# Designing a nanobody against an AbiEi antitoxin domain protein

The target is an AbiEi antitoxin C-terminal domain-containing protein from the Microgenomates group, possibly just one domain: MESYNLSLLTKRLFESEFNLISSKTLREILGVKNERTYYRIVNDFISNEILVRIEKDKYYITNRAIDTFEIANFLYQPSYISLETALNYWGILSQFPFEITSVTVKKSIIKNYNEKKYSYGHVASKYFGMFTKKNNILIALPEKALFDQLYFASKGIKLIDFDEYDLSHINRKTFFEICHRLNANKEIINLSKKYIK

The starting binder is a nanobody: EVQLVESGGGLVQAGGSLRLSCAASGFNISDDWLTWYRQAPGKEREWVAAIDDQGQTNYADSVKGRFTISRDNSKNTVYLQMNSLKPEDTAVYYCNVPYDESDELNYQYWGQGTQVTVSS

This is the structural model for those sequences.
């Protein structure tokens, strides 16, 4: 049985500055080649609440509190927070969404962790992008979050009640420049012109 | 200032292999996730592969098992190893990195692309 010093490994893990970590990166940090020893260390980390398993091969390191937005970015990639969650973050939509909403170029999926629902809506590759990295969180720019919402509305997937939207946070010129750069289809443009004056 | 330069494209027979490179300058890629897209003539740009700052990889279904994305942070470069190439893989390939300062709206950065042509 290969021995190890859990306190030393914990120090190495915390000094890595990761908060969310994959099994691949964890193996590299620990430097352990033996698979049996690796799984024992992971089990010890979990038992001592140094790691929390989010899903297979994905862990939260308990060196600080972690934001649900950071979890959302990590669970299903490539993705960024958009739609109702991003609209609420930017103050465009005052109603708190029940779930953390993201968009992706992969198939739509819903993930659950720690009593929180994380949804990922598929967007066409040409419409994926124009998000910012803010405090290690990938989140759509305000105008792009609105664009993504209108995209889903144009497909009949979402209903938009614009009375609930505070568009003072939206720059109209920037919004339509995004539409131009993305070569937005007619349905999105027509819907946008109806509501964004 | 910020530049992405793709290289390694060319003409290859079906079943062959190519390795694409994307060299970044004007910023450090080590904290960023990086993507490859491709655009065939008359088609819209489509996502191909992504790699995050931890080396986690994701692929479009059409290339899964044949393509491998990787990164070398010390060379500020991302790679796309393409094996078992098919005529349907013929396209201009672009790398992309989302670069944006907090508090400001910026555009994503794209390279100029590298042509891959797969003959039957």
């Amino acid at each position: 049985m290969e021995s190890y010093n859990l306190s030393l490994l914990t120090k190495r893990l915390f000094e890595s500055e990761f908060n969310l970590i994959s099994s691949k990166t964890l193996r590299e940090i620990l430097g352990v080649k033996n698979e049996r020893t690796y799984y024992r260390i992971v089990n010890d980390f979990i038992s001592n609440e140094i790691l929390v398993r989010i899903e297979k091969d994905k862990y939260y390191i308990t060196n600080r509190a972690i934001d649900t937005f950071e979890i959302a970015n990590f669970l299903y990639q490539p993705s960024y927070i958009s739609l109702e969650t991003a609209l609420n973050y930017w103050g465009i939509l005052s109603q708190f969404p029940f779930e953390i909403t993201s968009v992706t170029v992969k198939k739509s999926i819903i993930k659950n962790y720690n009593e929180k629902k994380y949804s990922y809506g598929h967007v066409a590759s040409k419409y994926f992008g124009m998000f910012t990295k803010k405090n290690n969180i990938l989140i759509a720019l305000p105008e792009k979050a609105l664009f993504d919402q209108l995209y889903f509305a144009s497909k009949g997937i979402k209903l938009i009640d614009f009375d609930e939207y505070d568009l003072s946070h939206i720059n109209r010129k920037t919004f339509f420049e995004i539409c131009h750069r993305l070569n937005a289809n007619k349905e999105i443009i027509n819907l946008s012109k109806k509501y964004i004056k | 200032e910020v530049q992405l330069v793709e290289s390694g494209g060319g003409l290859v027979q079906a079943g062959g292999s190519l390795r694409l490179s994307c060299a970044a300058s004007g910023f450090n890629i080590s904290d960023d996730w990086l993507t490859w897209y491709r655009q065939a003539p008359g088609k819209e740009r489509e996502w191909v592969a992504a790699i995050d700052d931890q080396g986690q990889t994701n692929y479009a279904d059409s290339v899964k098992g044949r393509f491998t994305i990787s990164r070398d942070n010390s060379k500020n470069t991302v790679y796309l190893q393409m094996n078992s190439l098919k005529p349907e893989d013929t396209a201009v390939y672009y790398c992309n990195v989302p670069y944006d300062e907090s508090d400001e709206l910026n555009y994503q950065y794209w390279g100029q692309g590298t042509q891959v042509t797969v003959s039957s």

Numbering runs sequentially along each chain, without an antibody scheme. The site spans target residues 18–25, Q77, P78, V105, K106, the stretch from S125 to L141, and a helix carrying T174 and R181. All structures and outcomes here are computed, not measured. Each candidate makes replacements in the parent, the best design so far.

## Candidate 1

Q: Does D52G+L105I help or hurt predicted binding?

A: It hurts badly. In the parent, CDR2's D52 hydrogen-bonds to target Q77, and CDR3's L105 rests against target L141 and T174. The candidate has no reliable pose, so neither replacement can be singled out.

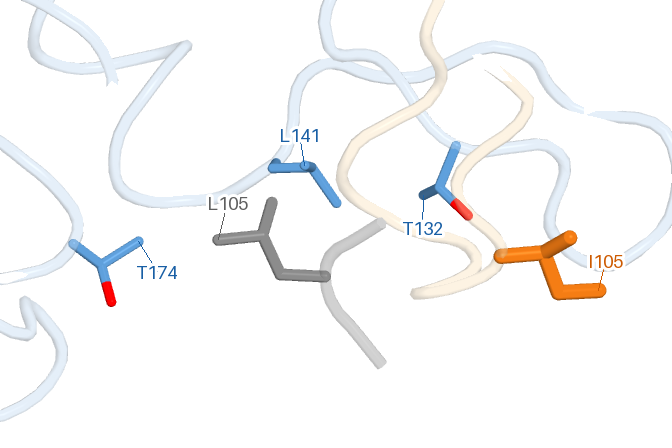
L105I overlaid on the parent's pose near target T132, L141 and T174, with the old side chain gray, the new orange and target residues blue. These views use one predicted model apiece and draw its polar contacts as dashes; the text counts only contacts that most of the models share.

## Candidate 2

Q: What is the predicted verdict on Q54F+Q56E+D100E: tighter, looser or the same?

A: Much looser, with no trustworthy pose. Binder Q56 originally touches target S22, and binder D100 only grazes the target. Binder Q54 hydrogen-bonds to target L20 and S22, which phenylalanine's side chain cannot do, a possible cause.

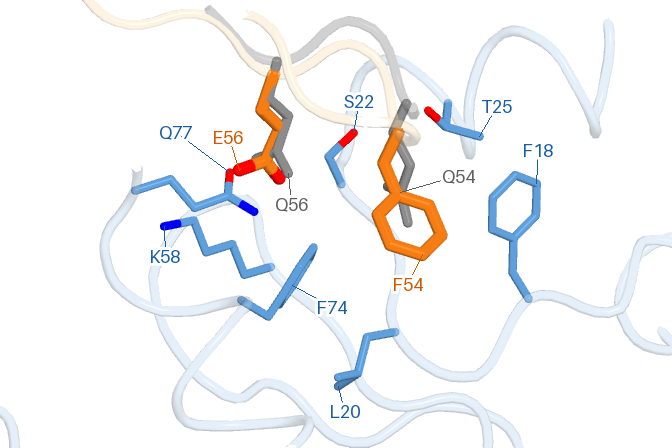
Q54F+Q56E overlaid on the parent's pose near target F18, L20, S22 and T25.

## Candidate 3

Q: Does predicted binding survive W33F+D53F+N58F intact?

A: Yes, and it improves, making this the parent. The pose shifts. CDR1's F33 keeps target F131 and L138 but leaves P78 and F128. In CDR2, previously idle position 53 reaches target F18, while F58 trades hydrogen bonds for packing against target Q77 and P78. Added nonpolar contact may explain the shared gain.

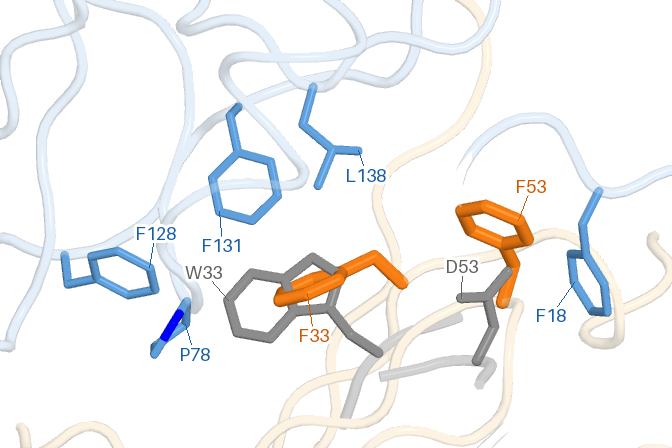
W33F+D53F with target F18, P78, F128, F131 and L138.

## Candidate 4

Q: If built, would Q56T+D100G be expected to outbind the parent?

A: Probably not; it would fall far short. CDR3's G100 gains a backbone hydrogen bond to target T132, but binder position 56 loses its bond to target S22. Threonine may be too short to reach.

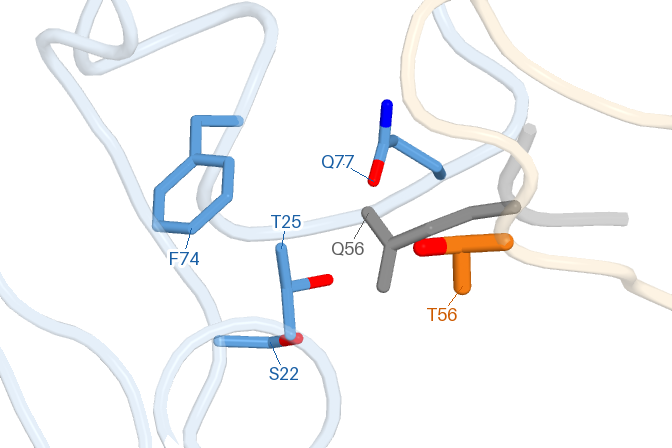
Q56T with target S22, T25, F74 and Q77.

## Candidate 5

Q: Does predicted binding drop with Q56E+D100G?

A: No, it climbs, and both replacements carry forward. In a shifted pose, binder E56 bonds to target S22 and T25, and binder G100 makes backbone hydrogen bonds with target F131 and T132. Only position 56 differs from candidate 4, so glutamate beats threonine here, plausibly by reaching both hydroxyls. Its presence in candidate 2 suggests the other replacements caused that loss.

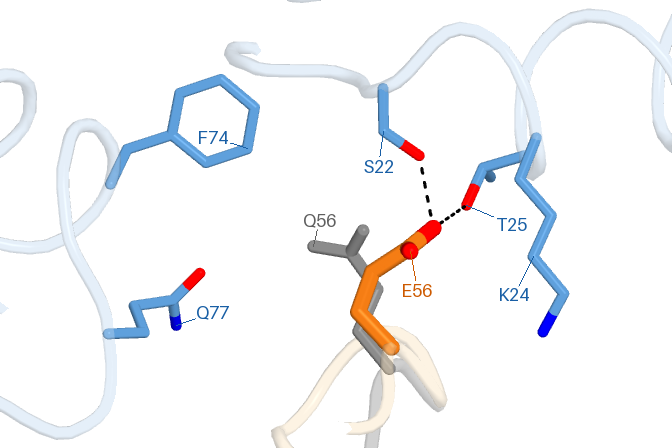
Q56E with target S22, K24 and T25.

## Candidate 6

Q: Is P98N+E101Y predicted to help or hurt binding?

A: It hurts. In CDR3, N98 still touches target F131, but a side-chain hydrogen bond replaces proline's backbone bond to target M130. Binder Y101 finds no lasting contact, and binder Y99 leaves target F131 and K133. Proline's rigidity may help organize this loop.

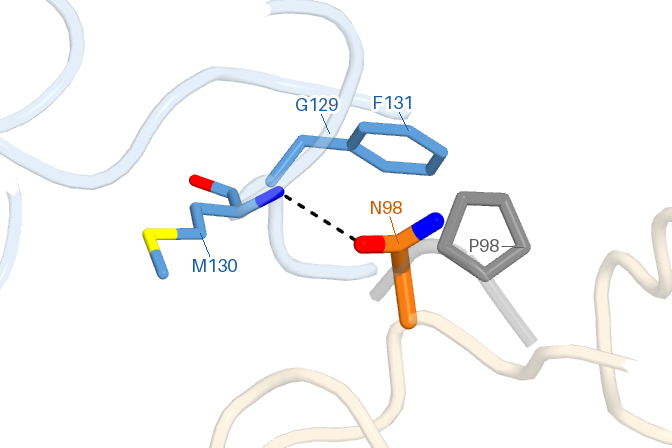
P98N with target G129, M130 and F131.

## Candidate 7

Q: With G55D+Y99L, is modelled binding tighter, looser or the same?

A: About the same, so the parent stays. Binder position 55 only brushes target K24 either way. Binder L99 keeps target F131 and swaps K133 for T132, suggesting an aromatic ring is dispensable there.

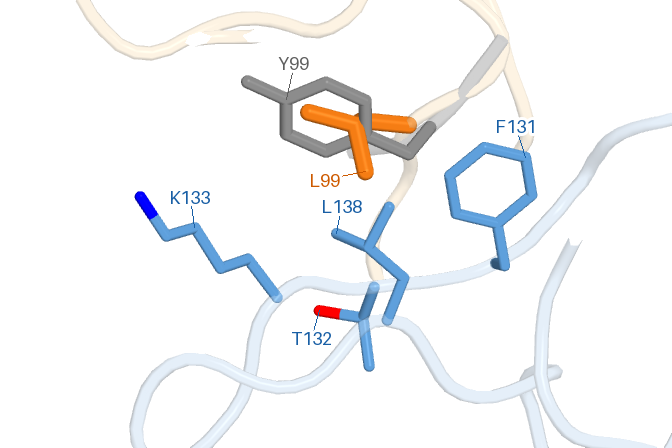
Y99L with target F131, T132, K133 and L138.

## Candidate 8

Q: Does modelled binding come through Y99L+Y107F intact?

A: Yes, and it improves, giving a new parent. Binder L99 retains target F131 and K133. CDR3's F107 keeps target M130, L141 and T174 and adds E177, I178 and R181, while binder S102 gains a hydrogen bond to target E143. Candidate 7 hints that Y107F matters more; losing the hydroxyl may let the ring settle against the helix.

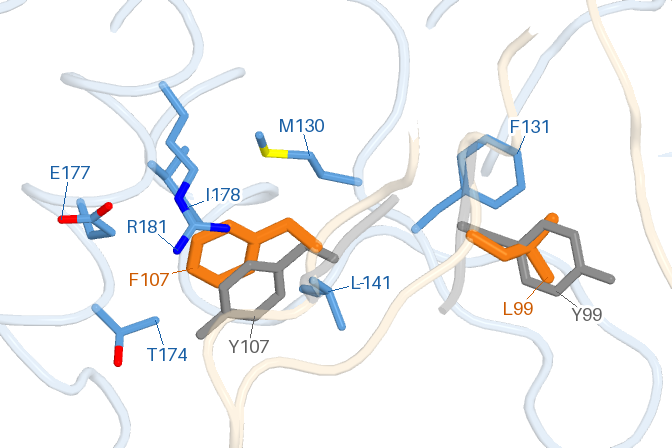
Y99L+Y107F with target M130, F131, L141, T174, I178 and R181.

## Candidate 9

Q: Would F53V+S102G, once made, be expected to bind better than the parent?

A: Probably not; it would fall short. Binder position 53 is marginal before and after, but G102 lacks the hydroxyl that bonded to target E143. The pose shifts, also breaking hydrogen bonds from binder E56 to target T25 and binder P98 to target M130.

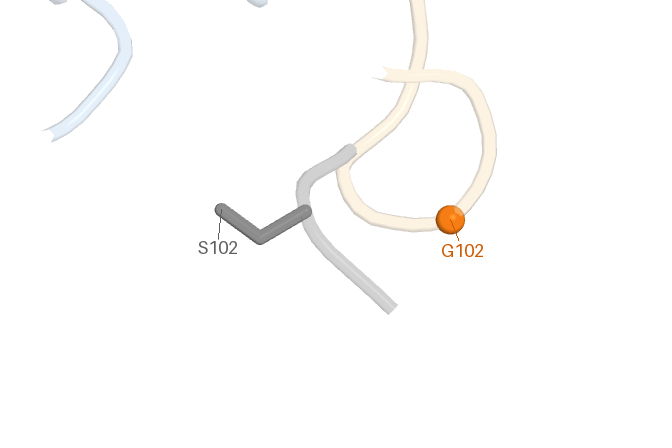
S102G, with the parent overlaid on the new pose and no target residue close enough to draw.

## Candidate 10

Q: Does L99M+F107L lower predicted binding?

A: No, it holds steady, and the parent stays. Binder L107 keeps target M130, I178 and R181 but loses L141, T174 and E177. Binder M99 adds target L138, perhaps compensating.

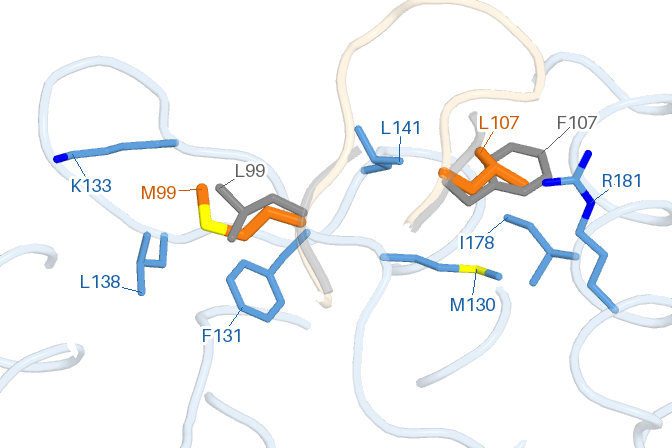
L99M+F107L with target M130, F131, L138, I178 and R181.

## Candidate 11

Q: Does F33Y+G100E+Q108E help or hurt modelled binding?

A: It hurts. CDR3's E108 gains a salt bridge to target R181, but the pose shifts and binder Y33 leaves target P78. Binder E100 touches target K133, while backbone bonds from binder 98 and 100 to target M130 and F131 disappear. That pairing may outweigh a salt bridge.

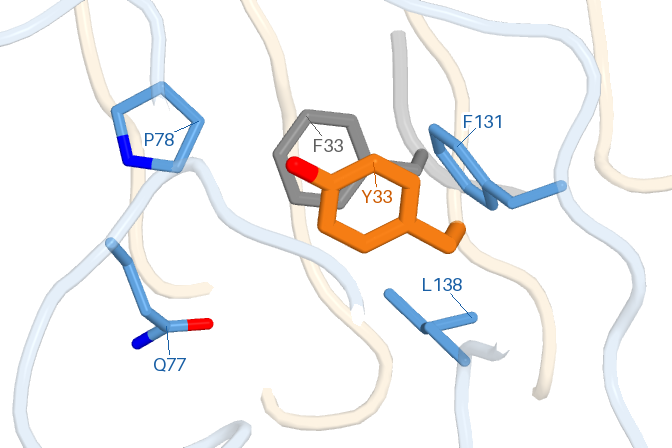
F33Y with target Q77, P78, F131 and L138.

## Candidate 12

Q: Is the prediction for F53E+E56Y+F107A tighter, looser or unchanged?

A: Much looser. The pose shifts, and none of the new side chains holds a contact. Binder position 56 loses target S22 and T25, and A107 gives up the whole patch around target M130 and I178. Either loss could be costly.

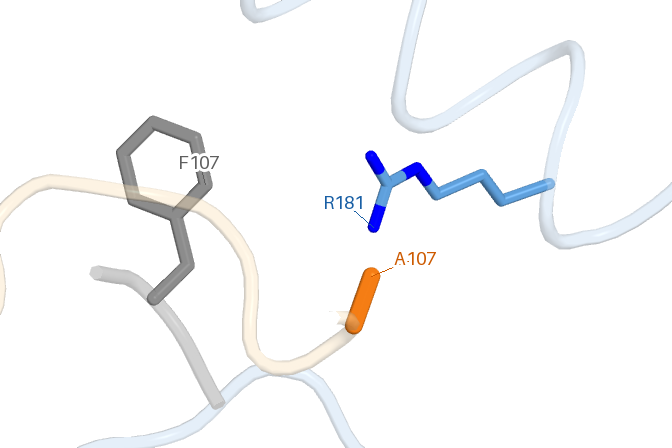
F107A near target R181, with the parent overlaid on the new pose.

## Candidate 13

Q: Does predicted binding withstand F58Y+L105D?

A: Yes, about unchanged, so the parent stays. Binder Y58 still lies against target Q77 and P78. Binder D105 leaves target T174 for the like-charged E177 but keeps its backbone bond to target R181, which may matter more than the side chain's packing.

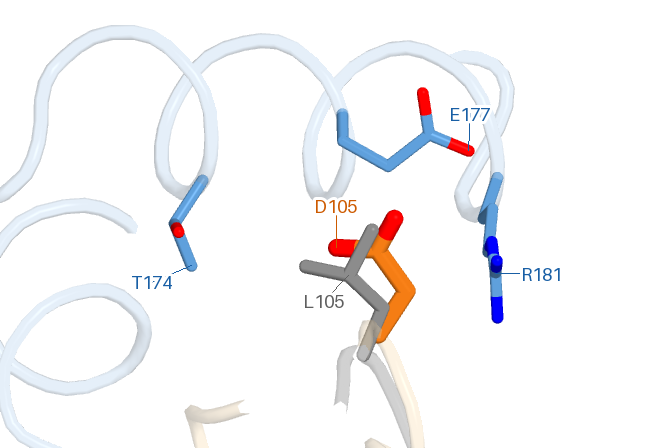
L105D with target T174, E177 and R181.

## Candidate 14

Q: If built, is F58L+L105I likely to outbind the parent?

A: Probably not; it would fall far short. Binder L58 keeps target Q77 and P78, but binder I105 loses the bond to target R181. The pose shifts, and binder P98 loses its backbone pairing. As candidate 1 also carries L105I, branching next to the backbone may fit poorly here.

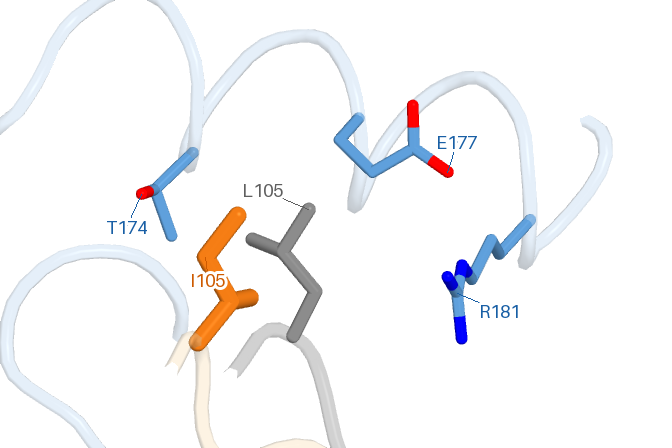
L105I with target T174, E177 and R181.

## Candidate 15

Q: Does modelled binding fall with F33L+Q108M?

A: Yes, it drops. Binder M108 still touches target M130, but the smaller L33 holds only target F131 and L138, leaving P78. Binder P98 again loses its backbone bonds, suggesting a disturbed CDR3.

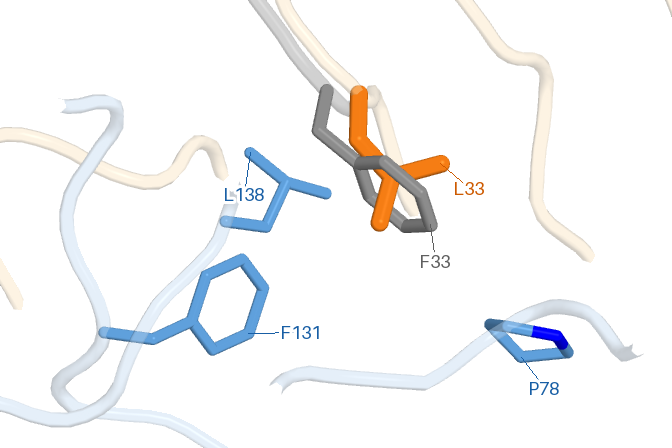
F33L with target P78, F131 and L138.

## Candidate 16

Q: Should F58S+Q108N be expected to help or hurt binding?

A: It hurts. Binder N108 keeps target M130, but binder S58 and F33 both lose target P78, and framework E44 loses its salt bridge to target K126. Serine may be too small to cover the proline.

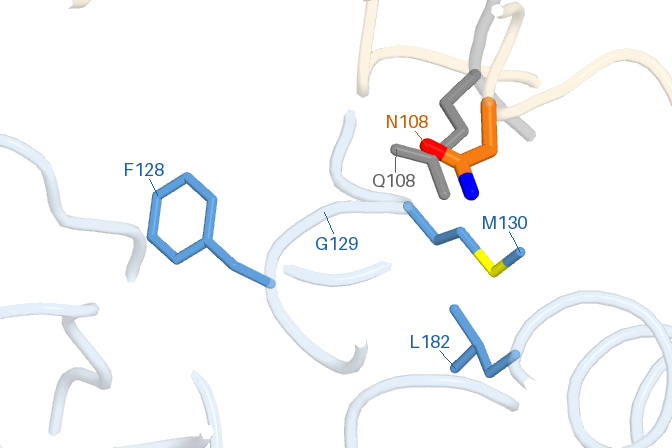
Q108N with target F128, G129, M130 and L182.

## Candidate 17

Q: Does F53L+L105V+Q108K make predicted binding tighter, looser or the same?

A: Much looser. Binder position 53 stays marginal, V105 loses target T174 and R181, and K108 leaves target M130. Binder L99 and S102 also lose their contacts. Valine branches like isoleucine, and lysine might be repelled by target R181, but neither effect is isolated.

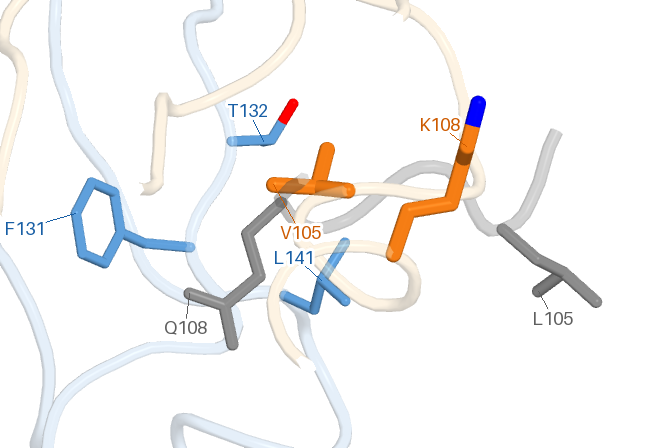
L105V+Q108K near target F131, T132 and L141, with the parent overlaid on the new pose.

## What this target wants

The best design is candidate 8, which carries W33F+D53F+Q56E+N58F+Y99L+D100G+Y107F and is predicted to bind far better than the start: EVQLVESGGGLVQAGGSLRLSCAASGFNISDDFLTWYRQAPGKEREWVAAIDFQGETFYADSVKGRFTISRDNSKNTVYLQMNSLKPEDTAVYYCNVPLGESDELNFQYWGQGTQVTVSS

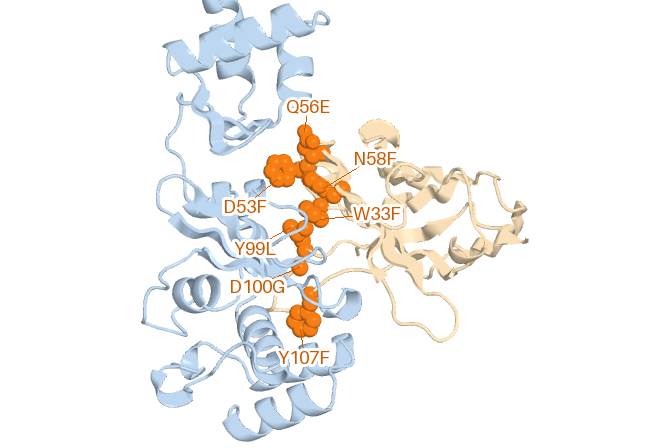
The final complex, with the target pale blue, the binder pale orange and side chains that differ from the start as orange spheres.

The predictions favor nonpolar cover: binder F33 over target P78, F131 and L138, phenylalanine or tyrosine at binder 58 over target Q77 and P78, and a large hydrophobic residue at binder 107 against target M130 and I178. Leucine or methionine suits binder 99, beside target F131.

They also favor specific polar partners: binder D52 for target Q77, E56 for target S22 and T25, and S102 for target E143. Binder P98 and G100 pair with the target's backbone at M130 and F131. Framework E44 and W47 support the interface at target K126, V105 and K106.

The predictions disfavor threonine at binder 56 and, less certainly because other replacements accompany them, isoleucine or valine at 105, small side chains at 58 or 107, and changes that break CDR3's backbone pairing with the target.